An arginine projecting from a helix marked one side of the site on the target, an alphaproteobacterial acyl-[acyl-carrier-protein]--UDP-N-acetylglucosamine O-acyltransferase. Beside it lay loops rich in glycine and nonpolar residues. The binder was a nanobody, and both chains were numbered sequentially. All structures and effects on binding were computed from a model's assessment of the interface, and none was measured.

Target sequence: MNNIHPTAIIEDGAQLGDNVTVGPYSYVGPQVVLNDGVTLISHVWVGGDTTVGENTEISPFAVIGGKNQDLKDKEKKGKLIIGKNNSIREHATMQPGSPDGGNVTRVGDNGLFMIGTHIAHDCQVGNNVIMSNNATLAGHVKVGDRAIIGGLSAVHQFTRIGAHAMVGGMCGIARDVIPYSLISFNVLEGVNIVGLKRRGFSLETINTLRLAVGEIFNGDGTLSDRVAKVAETYRDCEPVQEIVTFMQTDYKRGFMHPKTAE

Starting nanobody: QVQLQESGGGLVQPGGSLRLSCSASGSTGNIIDMGWYRQALGKQRELVANIESSGTTVYIDSVKGRFTISRDNAKNMVYLQMNSLKPEDTAVYFCNALTIDDSGFVPFTEYWGQGTQVTVSS

Backbone model:
């Protein structure tokens, strides 16, 4: 049984699943799909060609599926696909894709998108992602599973944030962040030990990651040479192989580096 | 600030069961996961189980199938049901909570309880 407040506006064409709640003064556009158990608490605007997955909860004054801000996109016909079990907090904004990015913005499952967060056009955001207050993704950003982006941090367009990475607050991220890493003050500080520990990684695996990351960014040869050597040296450590694959494929930016010692 | 209080520890025979409880109080709105760690005499503290607010769980291999973590978000409680206990499970068990910081350079803070002793006598 759906619970639709009398002040809500649901346009003809909108598709609502079972047990959907649309709270007071909320708007649901004609191309929107709200799957089972979705809750719009109150004062929520959902429009555009947007699909919201099961049990996702959207807080007041969020604008989901509003026109993207890509000035080259004249038609504004892109899609926004949001997965299951997300918590999308007050004033959050998520915008549909554009022709340059394949017309789709995707957000996975089980995420927490805190107050004032922004996901621009054509972003590909994984599962169990946390974006703290006012964290901002520019267009075409990819965020791996279980990454955390600290408050007031901004991620430049076409940048990748690797799985399990943690970006500290108030960072400007203009280069790819490798998986499992910790970024603070816009430099790679090391491995995300706190996050990995609570996700069940052994101290041995975490130490291996620390050694591998150190060998990637220090020593003889080119970065590519060192990544290839690390791949061989640590061939039995799957998390290290994930970093290697990330650094050898599908990048458009350089990588975030440790601060150079003097 | 978050305060954590454990209960349910004690002495049990091998094969027995215990249920640990942990309540969180204080500024609990930003807790994103809770879990249990243990520290045996002479050893480093290790994860036992973790549960995210989404319900996603993680267990170390030595307790899979025997221990179950659960969470009551409305009450800010986390529980660890420990079945088929073995002498090697003897340790001080600590409740842990992780909060997400909405500002600052470090995005989260860990909080720890005082610990509760679990002893599995041979």
């Amino acid at each position: 049984m759906n619970n639709i407040h009398p002040t809500a506006i649901i346009e003809d064409g909108a598709q609502l699943g079972d047990n959907v709640t649309v709270g007071p003064y909320s708007y649901v556009g004609p191309q929107v799909v709200l799957n089972d158990g979705v809750t719009l608490i109150s004062h929520v605007w959902v429009g555009g060609d947007t699909t919201v997955g099961e049990n996702t909860e959207i807080s007041p004054f969020a604008v989901i599926g509003g026109k993207n801000q890509d000035l080259k996109d004249k038609e504004k016909k892109g899609k926004l696909i949001i997965g299951k079990n997300n918590s999308i907090r007050e004033h959050a904004t998520m915008q549909p894709g554009s022709p340059d990015g394949g017309n789709v913005t995707r957000v996975g499952d089980n995420g927490l998108f805190m107050i004032g967060t922004h996901i621009a056009h054509d972003c590909q955001v994984g599962n169990n992602v946390i974006m703290s207050n006012n964290a901002t993704l520019a267009g075409h950003v990819k965020v791996g599973d279980r990454a955390i982006i600290g408050g007031l941090s901004a991620v430049h367009q076409f940048t990748r944030i690797g799985a399990h990475a943690m970006v500290g607050g108030m960072c400007g991220i203009a280069r790819d962040v490798i998986p499992y890493s910790l970024i603070s003050f816009n430099v790679l500080e090391g491995v995300n030990i706190v996050g990995l520990k609570r996700r069940g990684f052994s101290l041995e695996t975490i130490n291996t990651l620390r050694l591998a990351v150190g060998e990637i960014f220090n020593g003889d040869g080119t970065l590519s040479d060192r990544v290839a050597k690390v791949a061989e040296t640590y061939r039995d450590c799957e998390p290290v192989q994930e970093i290697v694959t990330f650094m050898q494929t599908d990048y458009k930016r350089g990588f975030m580096h440790p601060k150079t010692a003097e | 600030q978050v305060q954590l209080q454990e209960s349910g520890g004690g002495l049990v025979q091998p094969g027995g069961s215990l249920r640990l409880s942990c309540s969180a109080s204080g500024s609990t709105g930003n807790i994103i996961d809770m879990g249990w760690y243990r520290q045996a005499l002479g050893k480093q503290r290790e994860l036992v189980a973790n549960i995210e607010s989404s319900g996603t769980t993680v267990y170390i291999d030595s307790v899979k199938g025997r221990f179950t973590i659960s969470r009551d978000n409305a009450k800010n409680m986390v529980y660890l049901q420990m079945n088929s206990l073995k002498p090697e499970d003897t340790a001080v068990y600590f409740c842990n909570a992780l909060t997400i910081d909405d500002s600052g350079f470090v995005p989260f803070t860990e909080y720890w309880g005082q610990g509760t002793q679990v002893t599995v006598s041979s």

Initially, binder Asp33 and Glu110 formed salt bridges with that arginine, target Arg198, while the binder's CDR3 loop lay across target Met114, Ile148, Met166, Met170 and Phe185. Each round edited the working design, the best nanobody so far, and was compared with it.

In the first round, Asp33→Tyr/Phe108→Tyr ranked lower. In CDR1, Tyr33 still rested against target Arg198 but exchanged the salt bridge for a hydrogen bond to Arg199. In CDR3, Tyr108 left target Ile148, kept Met166 and reached Val194 and Asn192. The new contacts apparently did not compensate for those lost.

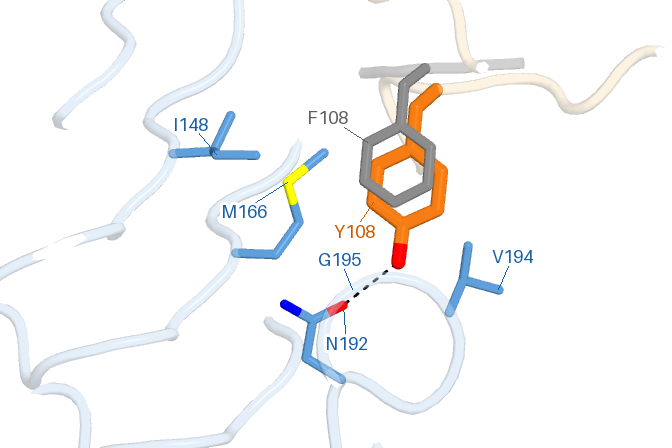
Phe108→Tyr near target Ile148, Met166, Asn192 and Val194, with the old side chain gray, the new one orange and target residues blue. These views use one predicted model apiece and draw its polar contacts as dashes; the discussion ignores those that don't recur across predictions.

With Asn50→Ser/Gly104→Asn, predicted binding was far weaker. Asn50 in CDR2 had only grazed target Arg198, and Gly104 in CDR3 had lightly touched target Gly169 and Met170. The variant could not be placed reliably, so its contacts offered no explanation.

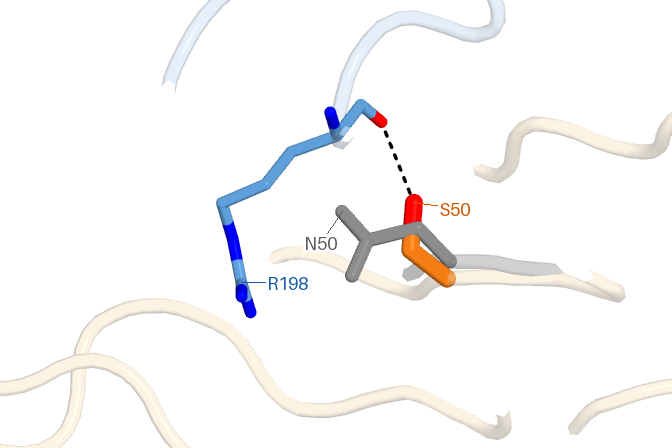
Asn50→Ser beside target Arg198.

Glu52→Tyr/Val58→Trp, both in CDR2, ranked far lower. Glu52 had formed a hydrogen bond with target Asn128 and a salt bridge with Arg146, while Val58 lay against target Arg199. No dependable complex emerged, and either lost charge or added bulk could have been responsible.

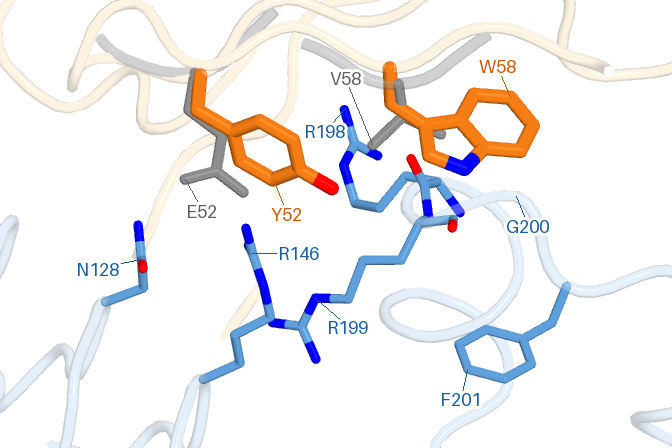
Glu52→Tyr/Val58→Trp laid onto the working design's pose, near target Asn128, Arg146 and Arg199.

Asp33→Arg/Phe108→His gave much weaker predicted binding. It put a positive charge where an acid had paired with target Arg198, and a polar ring where phenylalanine had covered target Ile148 and Met166. Both were plausible mismatches, although the binding geometry was too uncertain to inspect.

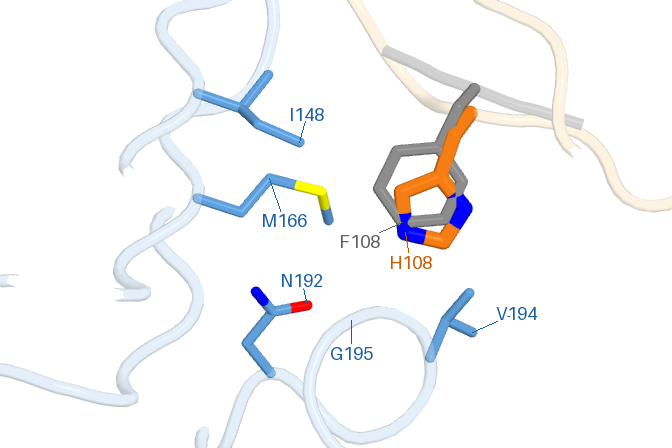
Phe108→His laid onto the working design's pose, near target Ile148 and Met166.

Val58→Ala alone ranked far lower. The edit trimmed the side chain that had leaned on target Arg199, and the model no longer settled on an arrangement. Valine's nonpolar bulk may have helped seat CDR2 against the arginine.

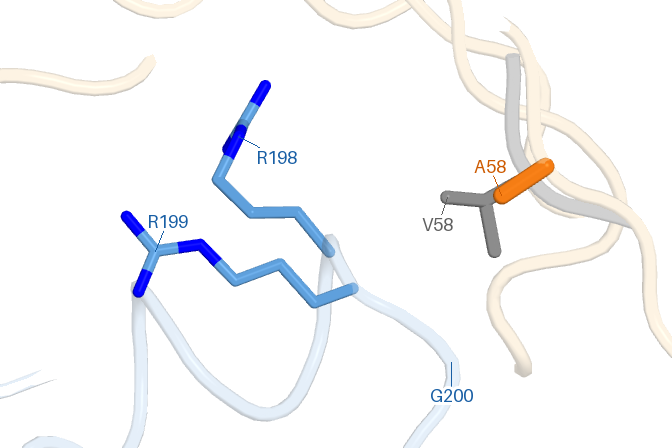
Val58→Ala laid onto the working design's pose, near target Arg198 and Arg199.

Predicted binding weakened with Asn30→Trp/Asp33→Tyr. Trp30 gave a previously unengaged CDR1 position contacts with target Arg89 and Met114, while Tyr33 again traded the salt bridge to target Arg198 for a hydrogen bond to Arg199. Every variant lacking Asp33 had fallen behind, suggesting that its charge mattered, though it was never edited alone.

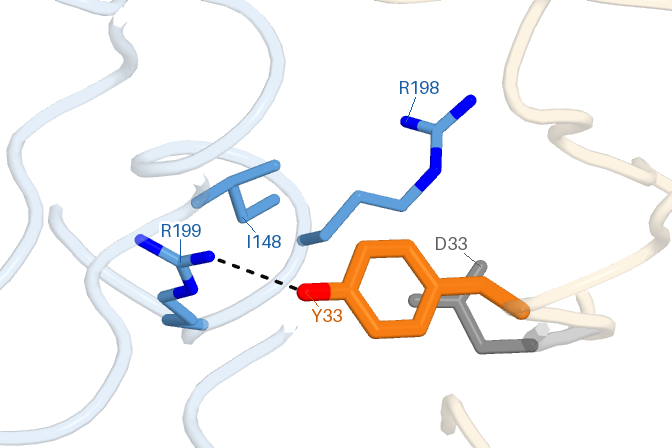
Asp33→Tyr beside target Arg198 and Arg199.

Asp101→Phe/Phe105→Trp left the ranking about level. In CDR3, Phe101 touched target Gly169, whereas Asp101 had made a backbone hydrogen bond to target Ser132. Trp105 still covered target Met170 and Phe185 but lost the backbone bond to Gly169. The new nonpolar contact may have offset the missing bonds. The starting nanobody remained the working design.

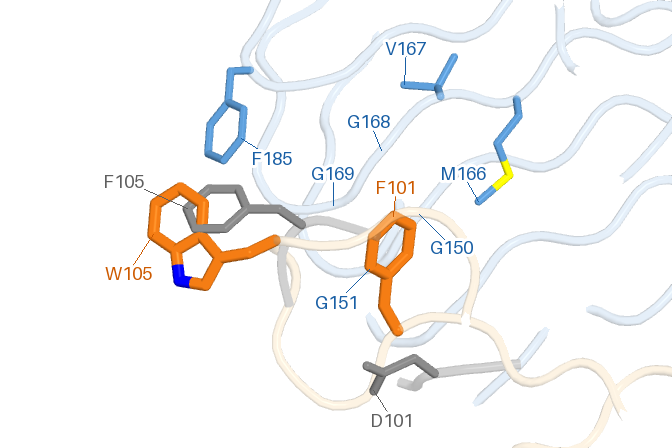
Asp101→Phe/Phe105→Trp near target Met166, Gly169 and Phe185.

Ser103→Ile ranked higher. Serine at this CDR3 position had made no lasting contact, whereas isoleucine nestled against target Leu152 and Met170. Neighboring binder Gly104 also gained a backbone hydrogen bond to target Gly169. Covering the nonpolar patch probably helped seat the loop, and the edit was carried forward.

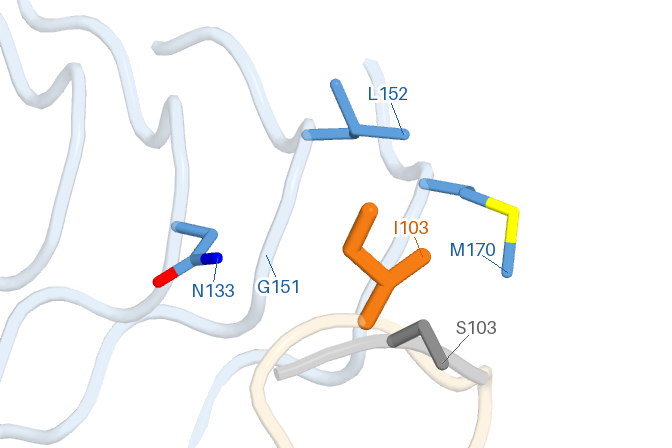
Ser103→Ile beside target Leu152 and Met170.

Asn50→Ile/Phe105→Asp made predicted binding far weaker. Ile50 only brushed target Arg198 and Arg199. Asp105 still touched target Phe185 but lost Met170 and the backbone bond to Gly169, and binder Asp102 lost its backbone bond to target Asn133. A charge on this nonpolar surface likely disturbed CDR3, although Ile50 may have contributed.

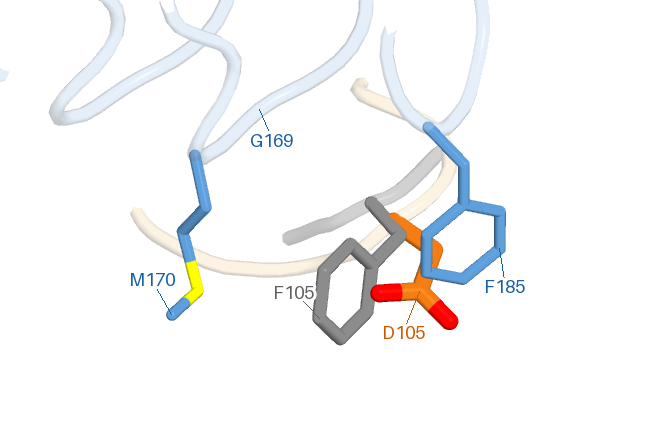
Phe105→Asp near target Gly169, Met170 and Phe185.

Asn50→Ser/Thr56→Pro ranked lower. Both CDR2 positions stayed at the fringe, with 50 near target Arg198 and 56 near target Asn128 and Arg146. However, binder Asp33 and framework Leu47 no longer packed against target Arg198, suggesting a looser fit around it.

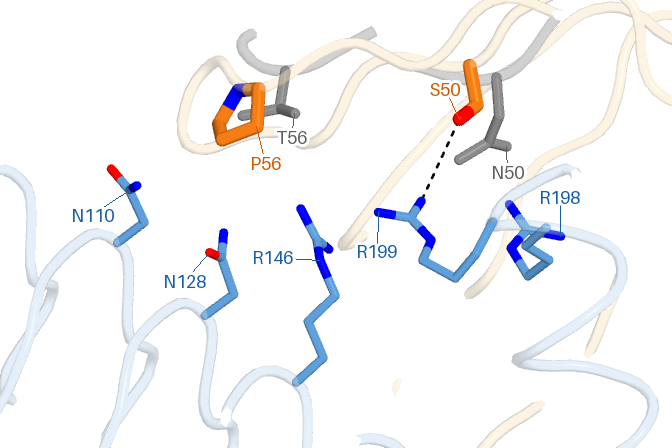
Asn50→Ser/Thr56→Pro near target Asn128, Arg146, Arg198 and Arg199.

Predicted binding was stronger with Phe105→Ile/Phe108→Leu. Ile105 kept target Phe185 and the backbone bond to Gly169 but released Met170, and Leu108 kept target Ile148 and Met166 but released Val194. Binder Pro107 gained target Gly150, and binder Glu52 gained a salt bridge with target Arg199, while binder Asn96 and Glu110 lost their bonds to target Arg198. Smaller nonpolar side chains may have let CDR3 lie closer. Both edits joined the working design.

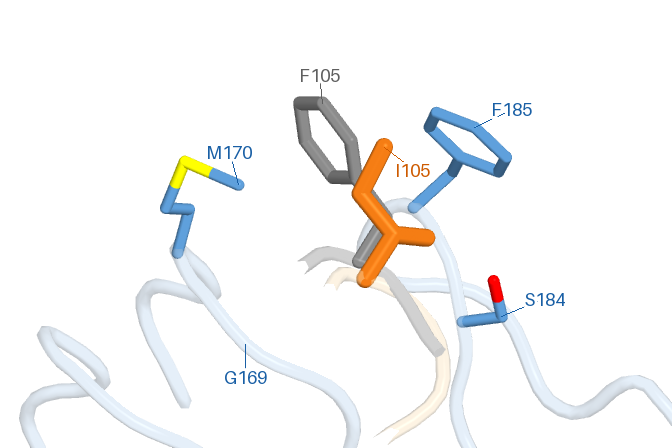
Phe105→Ile near target Gly169, Met170 and Phe185.

Asp102→Glu made no appreciable difference to the ranking. Both CDR3 acids rested on target Asn133 and bonded to it backbone to backbone, an interaction that need not depend on side-chain length. The edit was not kept.

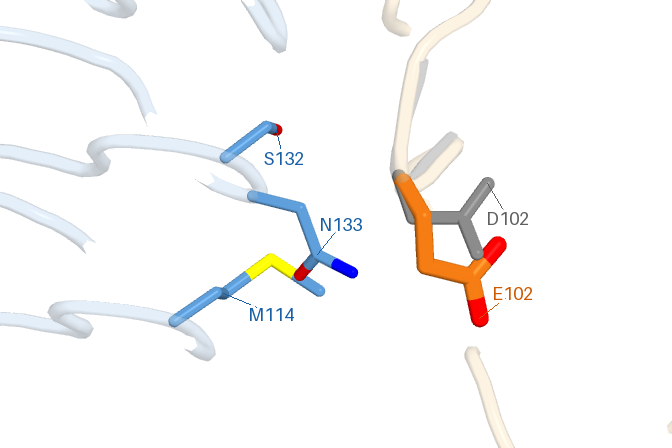
Asp102→Glu near target Met114, Ser132 and Asn133.

Ser54→Asn/Thr56→Asp ranked higher. Neither CDR2 position had held a persistent contact in the working design. Asn54 now skimmed target Asn110, Asp56 formed a salt bridge with target Arg146, and binder Asn50 gained a hydrogen bond to the backbone of target Arg198. The added charge pair was a plausible cause, but the edits were not separated. Both were retained.

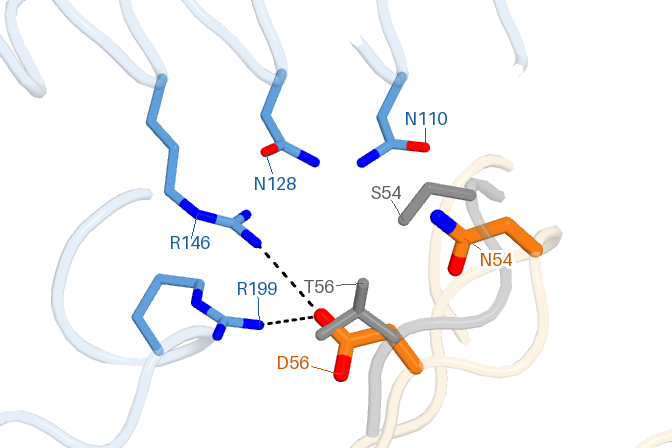
Ser54→Asn/Thr56→Asp near target Asn110, Asn128 and Arg146.

After Leu98→Gly/Asp102→Pro, predicted binding was essentially unchanged. In CDR3, Gly98 gave up leucine's packing against target Val194 and Arg198, while Pro102 kept the backbone bond to target Asn133 and added Met114. Around target Arg198, binder Asn96 and Glu110 regained bonds as Asp33 lost packing and Asn50 its hydrogen bond. These shifts seemed to balance, and the working design stood.

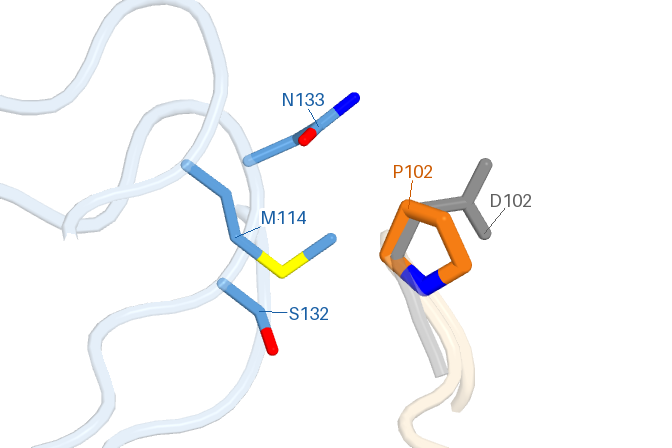
Asp102→Pro near target Met114, Ser132 and Asn133.

Ile103→Gln ranked far lower. Glutamine lay against target Asn133 instead of Leu152 and Met170, and binder Gly104 lost its backbone bond to target Gly169. Together with the earlier serine, this suggested that the position suited a nonpolar side chain.

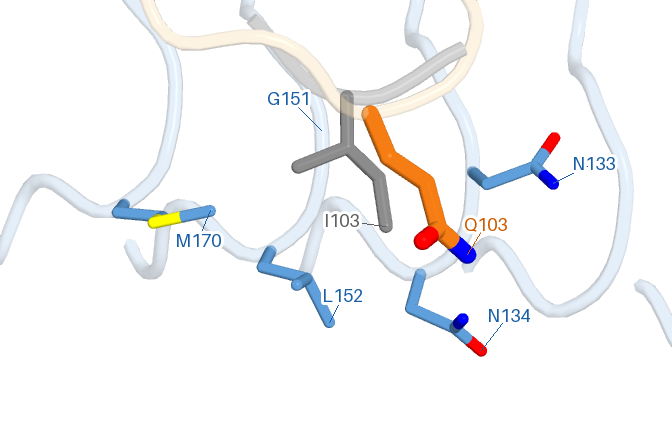
Ile103→Gln near target Asn133, Leu152 and Met170.

Ile32→Leu/Pro107→Ile produced much weaker predicted binding. In CDR1, Leu32 pressed against target Ile130, which isoleucine had only skimmed. Ile107 kept target Gly150 and Gly168 but lost Ile148 and Met166. Binder Ile103 also left target Met170, and binder Glu110 lost a salt bridge with target Lys197. Proline's rigid ring may have shaped CDR3, though an effect of Leu32 could not be excluded.

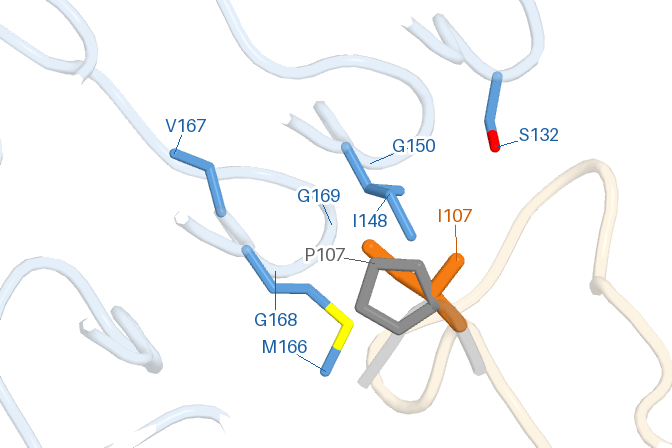
Pro107→Ile near target Ile148, Gly150, Met166 and Gly168.

Gly29→Ser/Asp102→Pro ranked about the same and was not adopted. Position 29 in CDR1 remained unengaged, and Pro102 again kept target Asn133 and added Met114. Binder Ile103 lost its packing on target Leu152 and Met170, so the contacts did not fully explain the level result.

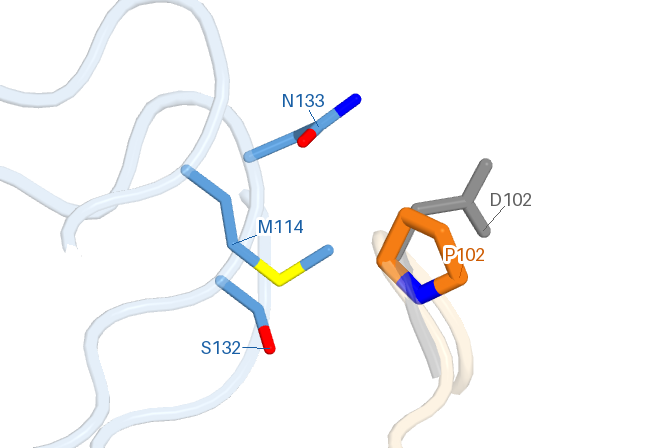
Asp102→Pro beside target Met114 and Asn133.

The best design overall carried Ser54→Asn/Thr56→Asp/Ser103→Ile/Phe105→Ile/Phe108→Leu. It ranked far higher than the starting nanobody, and its interface was predicted with confidence.

Final nanobody: QVQLQESGGGLVQPGGSLRLSCSASGSTGNIIDMGWYRQALGKQRELVANIESNGDTVYIDSVKGRFTISRDNAKNMVYLQMNSLKPEDTAVYFCNALTIDDIGIVPLTEYWGQGTQVTVSS

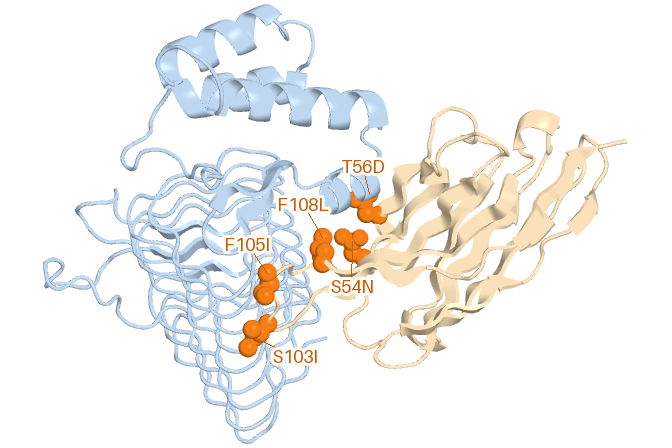
The final complex, with the target pale blue, the binder pale orange and side chains that differ from the start shown as orange spheres.

The predictions favored a binder with an acidic face toward the target's basic residues. Binder Asp33 paired with target Arg198, Glu52 and Asp56 with target Arg146, and Glu110 with target Lys197. Glu52 also reached target Arg198 and Arg199, while binder Asn50 and Val58 fitted against those arginines.

Across the target's loops, the predictions favored a compact, nonpolar CDR3. Binder Ile103 covered target Leu152 and Met170, Ile105 met target Phe185, and Pro107 and Leu108 lay on target Ile148 and Met166. Backbone hydrogen bonds tied this loop to target Ser132, Asn133 and Gly169, with binder position 102 tolerating aspartate, glutamate or proline. The clearest changes to avoid were shrinking binder Val58 and making position 103 polar. Paired edits also argued, less directly, against removing the acids at binder positions 33 and 52, replacing Asn50 or Pro107, and putting charged or polar groups at 105 or 108.